The surface this nanobody covers on its target, a tail assembly chaperone, is built from helices and their connecting loops. It is largely acidic, with aromatic and aliphatic side chains and an occasional basic one among the carboxylates.

Target sequence: MSSKSIEDRKAALFARTSTPVLLQSAATLEALSSPTADQRMVRAWTFDEIERRVGKITLDEEPEFERVYDETDSYLAALVALRPQLAK

Starting nanobody: QVQLQESGGGLVQAGGSLRLSCAASGSTVVIFTMDWDRQAPGKQRELVATINRNGKTKYADSVKGRFTISRDNAKNTVYLQMNSLKPEDTAVYYCNARAFTVYYGAGYYWGQGTQVTVSS

The predicted pose of the binder on its target:
């Protein structure tokens, strides 16, 4: 099994999950006060998939992402600020 | 691609001190958060300390008052000062980061680990 096949399987796993459901999962995982290593990994994968769907933060966008992140201490809040289609 | 390199591990007697470093290199632009984890043989990996861009920190109860995490933004480096070391602190220590890079955007990166051994 190639490494490309593993990445394809990760993408397929999320393909049946709507973006609103992914956002709910990301919010829950980010709010955990003492996340396990596995929970931190799943949180990272969930953010990666959301960004894949809505577009990764670009170099030009990075300063505003940082500003919102610094104000909110939340990766999800910063992502939603730069990808307003995620807010509903 | 971001490379995280831990250093500063080693053998130390109980009561001693070590300072671990985690240097981010390659195309790293910004580190959003950086964590120090540890894993002892036969045990689950646990979070030891975390620091965000704003300098806000959190610590595991088992290390509070003994360990201090800090960052040097000019060097893209995060440190873990470990004082009053105990044999139960013996583990491989890993740094992890959520970081933005010039060529690949945001991602999650793990270091290779550095061994800390505390003898009685």
């Amino acid at each position: 099994m190639s490494s490309k096949s593993i990445e394809d399987r990760k993408a397929a796993l999320f393909a049946r999950t709507s973006t609103p459901v992914l956002l709910q999962s990301a919010a829950t995982l980010e709010a955990l006060s003492s996340p396990t290593a596995d929970q931190r990994m799943v949180r990272a994968w969930t953010f990666d998939e959301i960004e894949r769907r809505v577009g990764k933060i670009t170099l030009d966008e990075e300063p505003e992402f940082e500003r919102v992140y610094d104000e909110t201490d939340s990766y999800l809040a910063a992502l939603v600020a730069l990808r307003p289609q995620l807010a509903k | 691609q971001v490379q995280l390199q831990e250093s500063g591990g080693g053998l130390v007697q109980a009561g001693g001190s070590l300072r671990l470093s985690c240097a981010a290199s390659g195309s790293t632009v910004v580190i959003f958060t950086m964590d120090w984890d540890r894993q002892a043989p036969g045990k689950q990996r646990e979070l030891v300390a975390t620091i965000n861009r704003n300098g806000k920190t959190k610590y595991a109860d088992s290390v509070k008052g003994r360990f201090t995490i800090s960052r040097d933004n000019a060097k893209n480096t995060v440190y873990l000062q470990m004082n009053s070391l105990k044999p139960e602190d013996t583990a491989v220590y890993y740094c992890n980061a959520r970081a933005f890079t010039v060529y690949y955007g945001a991602g999650y990166y793990w270091g290779q680990g550095t061994q800390v051994t505390v003898s009685s």

Residues are numbered sequentially along each chain, not by an antibody scheme. All structures and binding outcomes here come from computation, not experiment.

At the start, the binder's Phe32 rests against the target's Phe65, Tyr69 and Tyr75, and its Phe100 against Ile57, Leu59 and Glu62. Binder Arg53 pairs with target Glu66 and Asp70, binder Arg98 with target Asp48 and Glu51, and binder Asp35 and Asp37 with target Arg40. Each round mutates the binder and is compared with the baseline, the best design so far.

## Round 1: CDR1 and CDR2

The mutations are valine 30 to arginine, phenylalanine 32 to aspartate, arginine 53 to histidine and asparagine 54 to tyrosine. The result is expected to be a much weaker binder. It cannot be placed reliably on the target, so explanations rest on the old contacts. Aspartate puts charge where a ring met the target's aromatics, and histidine, mostly neutral, is a poor substitute for arginine beside target Glu66 and Asp70.

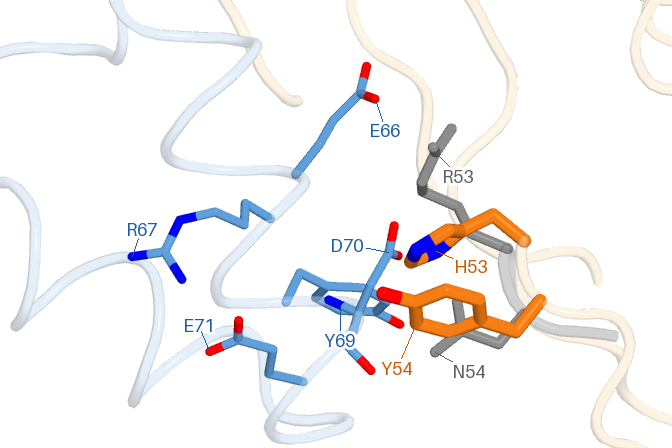
Asparagine 54 to tyrosine and arginine 53 to histidine, overlaid on the earlier pose near target Glu66, Tyr69 and Asp70, with old side chains gray, new ones orange and target residues blue. Throughout, dashed lines are the polar contacts of just the one model drawn; the description keeps to bonds found in a majority of the models.

## Round 2: positions 32 and 53

Changing phenylalanine 32 to threonine and arginine 53 to tyrosine is expected to give a weaker binder. Its pose is uncertain. Threonine is probably too small to cover target Phe65, Tyr69 and Tyr75, and tyrosine cannot form arginine's salt bridges. Either could account for the loss.

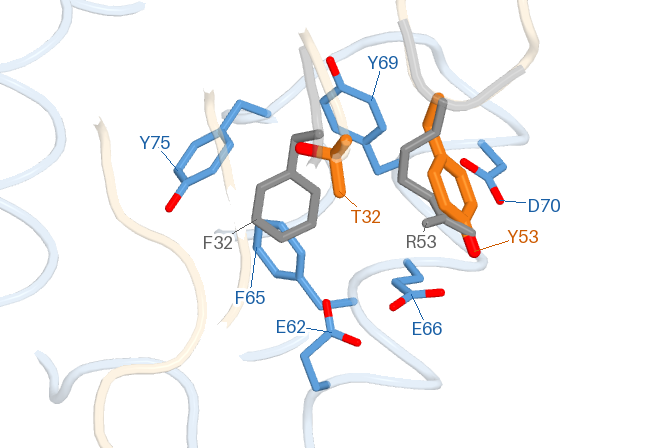
Phenylalanine 32 to threonine and arginine 53 to tyrosine, overlaid on the earlier pose near target Phe65, Glu66, Tyr69 and Asp70.

## Round 3: positions 96 and 105

With asparagine 96 to tyrosine and glycine 105 to leucine, the nanobody is expected to be a far weaker binder. The original residues only graze target Arg40 and Ile57, respectively, and the variant has no dependable pose, so contacts explain little. Added bulk may crowd the interface, or CDR3 may need glycine's flexibility.

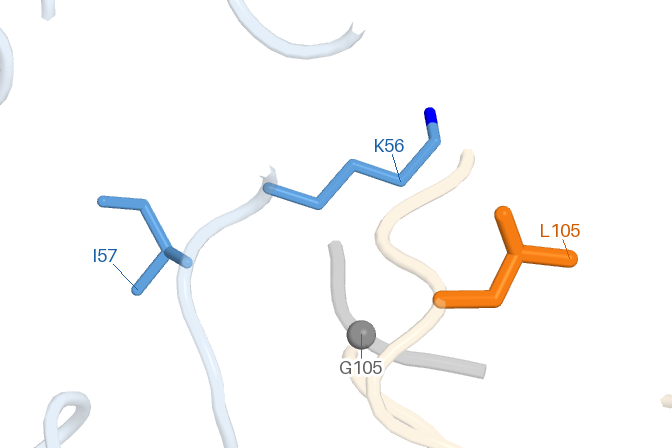
Glycine 105 to leucine, with target Lys56 and Ile57.

## Round 4: positions 30 and 53

Valine 30 to isoleucine comes with arginine 53 to proline, and a much weaker binder is expected. Both original residues lie against target Glu66; the new arrangement is unresolved. Isoleucine is a conservative change, so suspicion falls on proline, which removes the positive charge and constrains the CDR2 backbone.

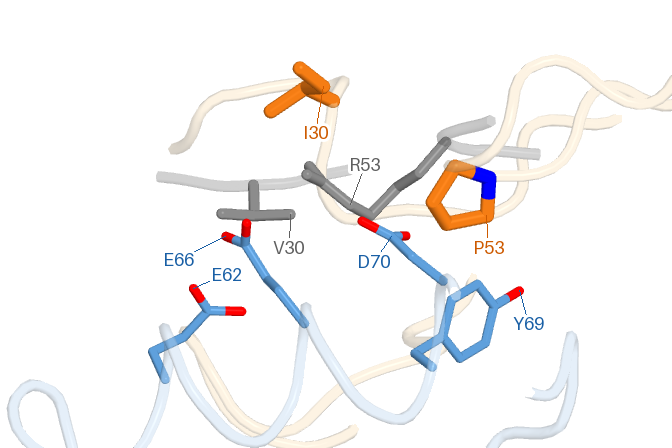
Arginine 53 to proline and valine 30 to isoleucine, overlaid on the earlier pose near target Glu62, Glu66 and Asp70.

## Round 5: across the three CDRs

This variant combines threonine 33 to asparagine, aspartate 35 to serine, arginine 53 to tryptophan and arginine 98 to phenylalanine. It is expected to be a far weaker binder, and no convincing complex emerges. Thr33 only brushes the target, but the other original residues form salt bridges to its Arg40, Asp48, Glu51, Glu66 and Asp70. Neutral replacements plausibly leave those charges poorly matched.

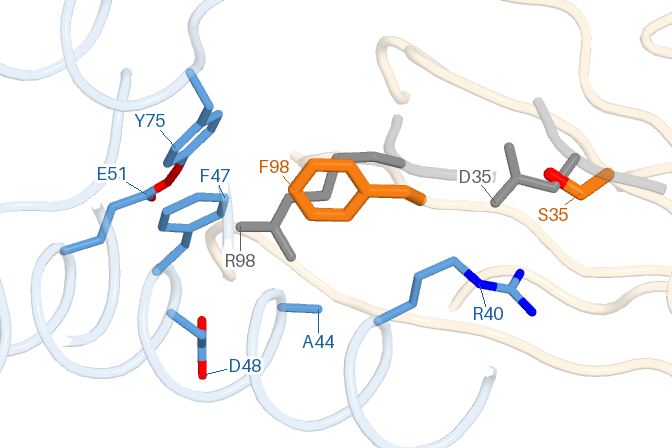
Arginine 98 to phenylalanine and aspartate 35 to serine, with target Arg40, Asp48, Glu51 and Tyr75.

## Round 6: positions 104 and 106

Tyrosine 104 to glycine and alanine 106 to phenylalanine together are expected to make a stronger binder. Both original side chains make only marginal contact. Now Phe106 settles against target Ile57, Phe65 and Tyr75, while Gly104 forms a backbone hydrogen bond to target Lys56. The ring likely buries hydrophobic surface that alanine cannot reach, and glycine may let the loop approach closely. Both mutations enter the baseline.

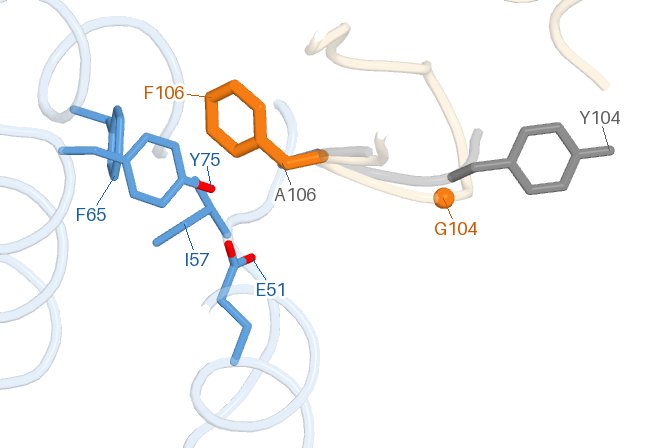
Alanine 106 to phenylalanine and tyrosine 104 to glycine, with target Ile57, Phe65 and Tyr75.

## Round 7: CDR2 and CDR3

Next come arginine 53 to asparagine, asparagine 54 to valine, glycine 105 to alanine and phenylalanine 106 to tryptophan. The expectation is a much weaker binder. No trustworthy pose is available. Asn53 lacks the charge that paired with target Glu66 and Asp70, and tryptophan may be too large for the site phenylalanine occupies, but these effects cannot be separated.

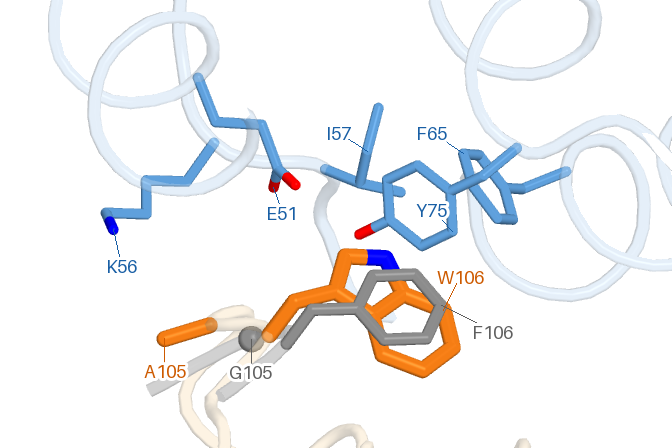
Phenylalanine 106 to tryptophan and glycine 105 to alanine, with target Lys56, Ile57, Phe65 and Tyr75.

## Round 8: positions 32 and 58

A design with phenylalanine 32 to tyrosine and lysine 58 to asparagine is expected to be a stronger binder. Tyr32 keeps the ring's contacts with target Phe65, Glu66 and Tyr69 and adds a hydrogen bond to Glu62. A hydroxylated ring seems well suited to an aromatic patch edged with acids. Asn58 hydrogen-bonds to the backbone of target Ser33, which lysine only skimmed. The pair is carried forward.

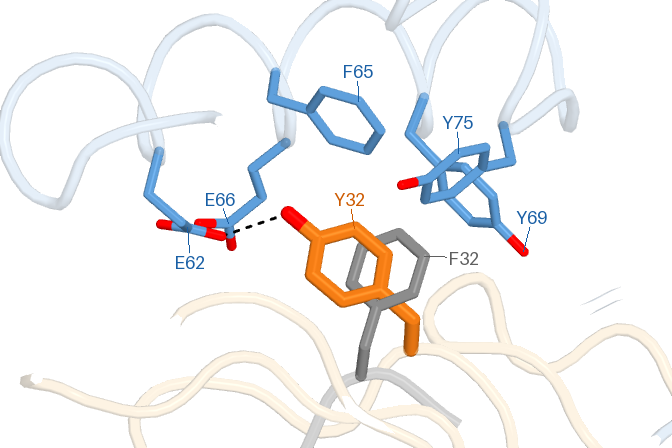
Phenylalanine 32 to tyrosine, with target Glu62, Phe65, Glu66 and Tyr69.

## Round 9: positions 35, 52, 58 and 106

Here the mutations are aspartate 35 to glycine, asparagine 52 to serine, asparagine 58 to aspartate and phenylalanine 106 to methionine. This is expected to be a much weaker binder. Gly35 gives up the salt bridge to target Arg40, and Met106 reaches target Phe65 and Tyr75 but not Ile57. Binder Lys56 also loses its pairing with target Asp73. Ser52 and Asp58 still form hydrogen bonds, making them less obvious causes.

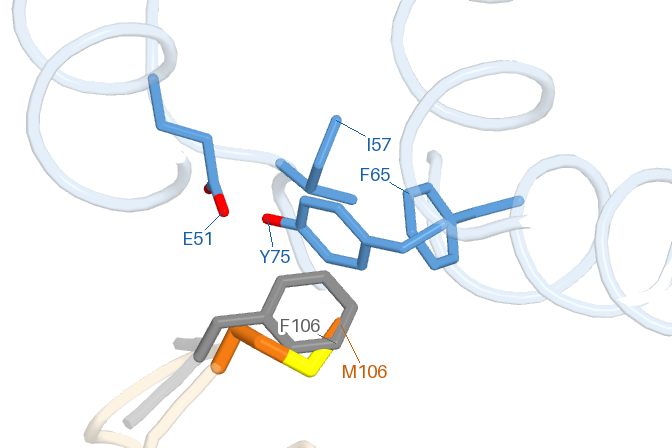
Phenylalanine 106 to methionine, with target Ile57, Phe65 and Tyr75.

## Round 10: positions 54 and 104

After asparagine 54 to glutamine and glycine 104 to lysine, the design is expected to be about as strong a binder as the baseline, which stays. The longer Gln54 lies against target Asp70 and hydrogen-bonds to its backbone, while binder Asp35 sits less snugly on target Arg40. Lys104, like glycine in this baseline, only grazes target Lys56. An added hydrogen bond need not bring a net gain.

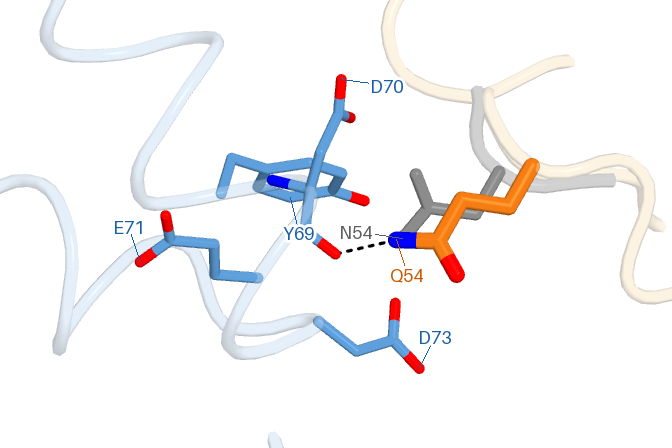
Asparagine 54 to glutamine, with target Tyr69, Asp70 and Asp73.

## Round 11: positions 32 and 96

Tyrosine 32 to valine, paired with asparagine 96 to glutamate, is expected to yield a far weaker binder. Its placement is unreliable. Valine offers neither the ring that meets target Phe65 and Tyr69 nor the hydroxyl that reaches Glu62. Glutamate's charge could suit nearby target Arg40, but its own effect is unknown.

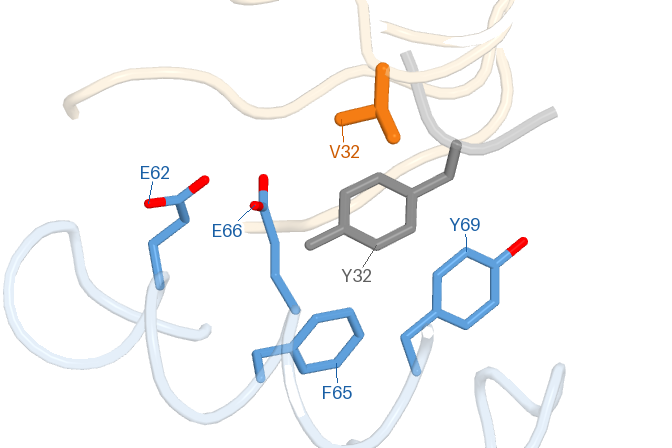
Tyrosine 32 to valine, with target Glu62, Phe65, Glu66 and Tyr69.

## Round 12: positions 32, 53, 54 and 106

The changes are tyrosine 32 to leucine, arginine 53 to isoleucine, asparagine 54 to aspartate and phenylalanine 106 to tyrosine. A much weaker binder is expected. With the pose in doubt, chemistry suggests several causes: position 32 loses its ring, and CDR2 sheds a positive charge and gains a negative one near target Asp70. Tyr106 may also bring a hydroxyl into a largely hydrophobic site.

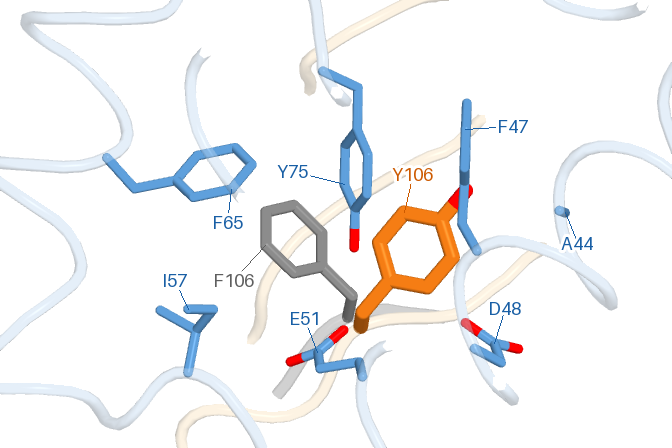
Phenylalanine 106 to tyrosine, overlaid on the earlier pose near target Phe47, Ile57, Phe65 and Tyr75.

## Round 13: positions 35, 53, 98 and 108

Combining aspartate 35 to glycine, arginine 53 to lysine, arginine 98 to alanine and tyrosine 108 to alanine is expected to give a far weaker binder. Lys53 preserves the salt bridges to target Glu66 and Asp70, though not arginine's close packing. Gly35 and Ala98 lose their links to target Arg40 and Asp48, respectively. Ala108 only brushes target Ala44, where tyrosine also covered Arg40 and Met41. The truncations are the likelier cause.

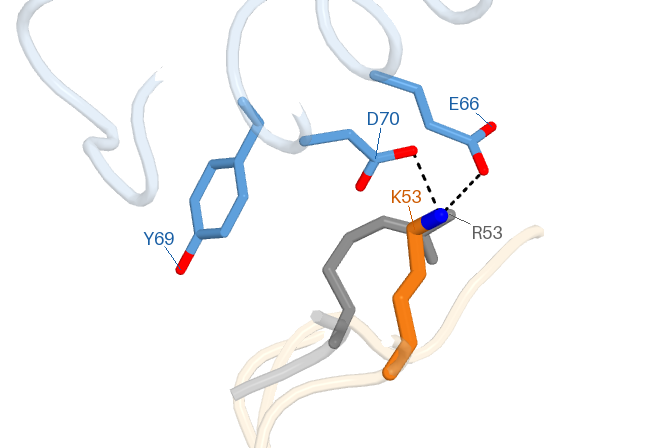
Arginine 53 to lysine, with target Glu66, Tyr69 and Asp70.

## Round 14: positions 30, 56, 96 and 101

This round tests valine 30 to threonine, lysine 56 to asparagine, asparagine 96 to aspartate and threonine 101 to serine. The variant is expected to be a stronger binder. Asp96 turns a glancing contact with target Arg40 into a salt bridge, plausibly the main gain, though it is not tested alone. Asn56 trades lysine's salt bridge with target Asp73 for a hydrogen bond, and binder Asn54 now bonds there too. Thr30 loosens the contact with target Glu62, and position 101 still makes no lasting contact. All four mutations join the baseline.

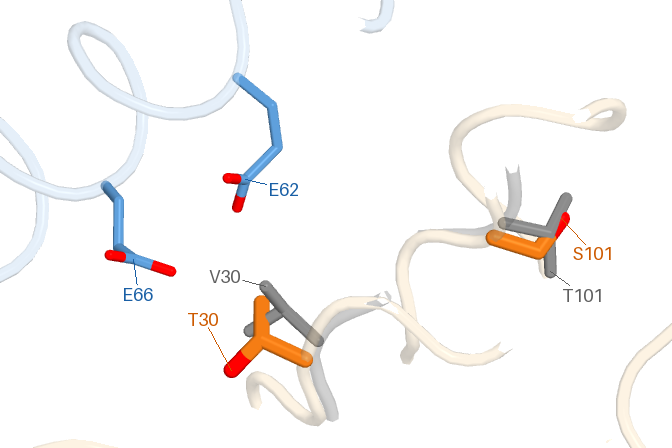
Valine 30 to threonine and threonine 101 to serine, with target Glu62 and Glu66.

## Round 15: positions 32 and 35

With tyrosine 32 to serine and aspartate 35 to asparagine, a much weaker binder is expected. Ser32 retains only a faint contact with target Tyr69. Asn35 still lies against target Arg40 but cannot form the salt bridge, and binder Asn54 and Asn56 let go of target Asp73. New hydrogen bonds from binder Thr30 apparently cannot compensate.

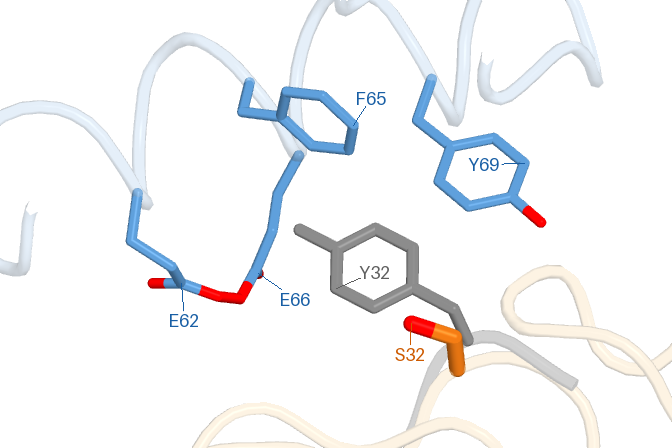
Tyrosine 32 to serine, with target Glu62, Phe65, Glu66 and Tyr69.

## Round 16: positions 98 and 104

Arginine 98 to glycine together with glycine 104 to alanine is expected to produce a far weaker binder. Arg98 pairs with target Asp48, hydrogen-bonds to Tyr75 and lies against Phe47; glycine does none of this. Ala104 loses the backbone bond to target Lys56. Since lysine at 104 is tolerated in round 10, losing arginine probably matters more.

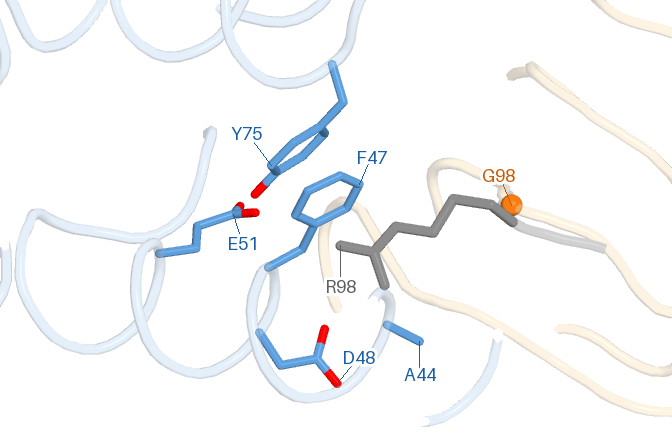
Arginine 98 to glycine, with target Phe47, Asp48 and Tyr75.

## What the target asks of a binder

The best design comes from round 14 and carries the mutations of rounds 6, 8 and 14. It is expected to be a much stronger binder than the start, with a confidently modelled interface.

Final sequence: QVQLQESGGGLVQAGGSLRLSCAASGSTVTIYTMDWDRQAPGKQRELVATINRNGNTNYADSVKGRFTISRDNAKNTVYLQMNSLKPEDTAVYYCDARAFSVYGGFGYYWGQGTQVTVSS

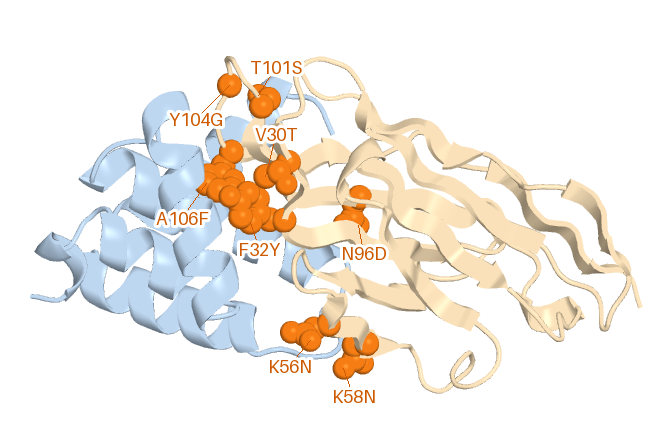
The whole final complex, with the target pale blue, the binder pale orange and side chains that differ from the start as orange spheres.

The predictions favor aromatic rings over the target's hydrophobic patches: binder Tyr32 against Phe65 and Tyr69, with its hydroxyl reaching Glu62; Phe106 against Ile57, Phe65 and Tyr75; and Tyr108 beside Arg40 and Ala44. Binder Phe100, never varied, covers target Ile57 and Leu59.

They also favor matched charges: binder arginines at 53 and 98 facing target Glu66, Asp70 and Asp48, and aspartates at 35, 37 and 96 around target Arg40. Binder asparagines at 52, 54 and 56 supply hydrogen bonds to target Asp73, and another at 58 reaches target Ser34.

Because mutations always come in groups, individual contributions remain inferences. The patterns to avoid are a non-aromatic residue at 32, a neutral one at 35, 53 or 98, and replacement of Gly105 or Phe106. Every variant with one of these features is predicted to bind more weakly than its baseline.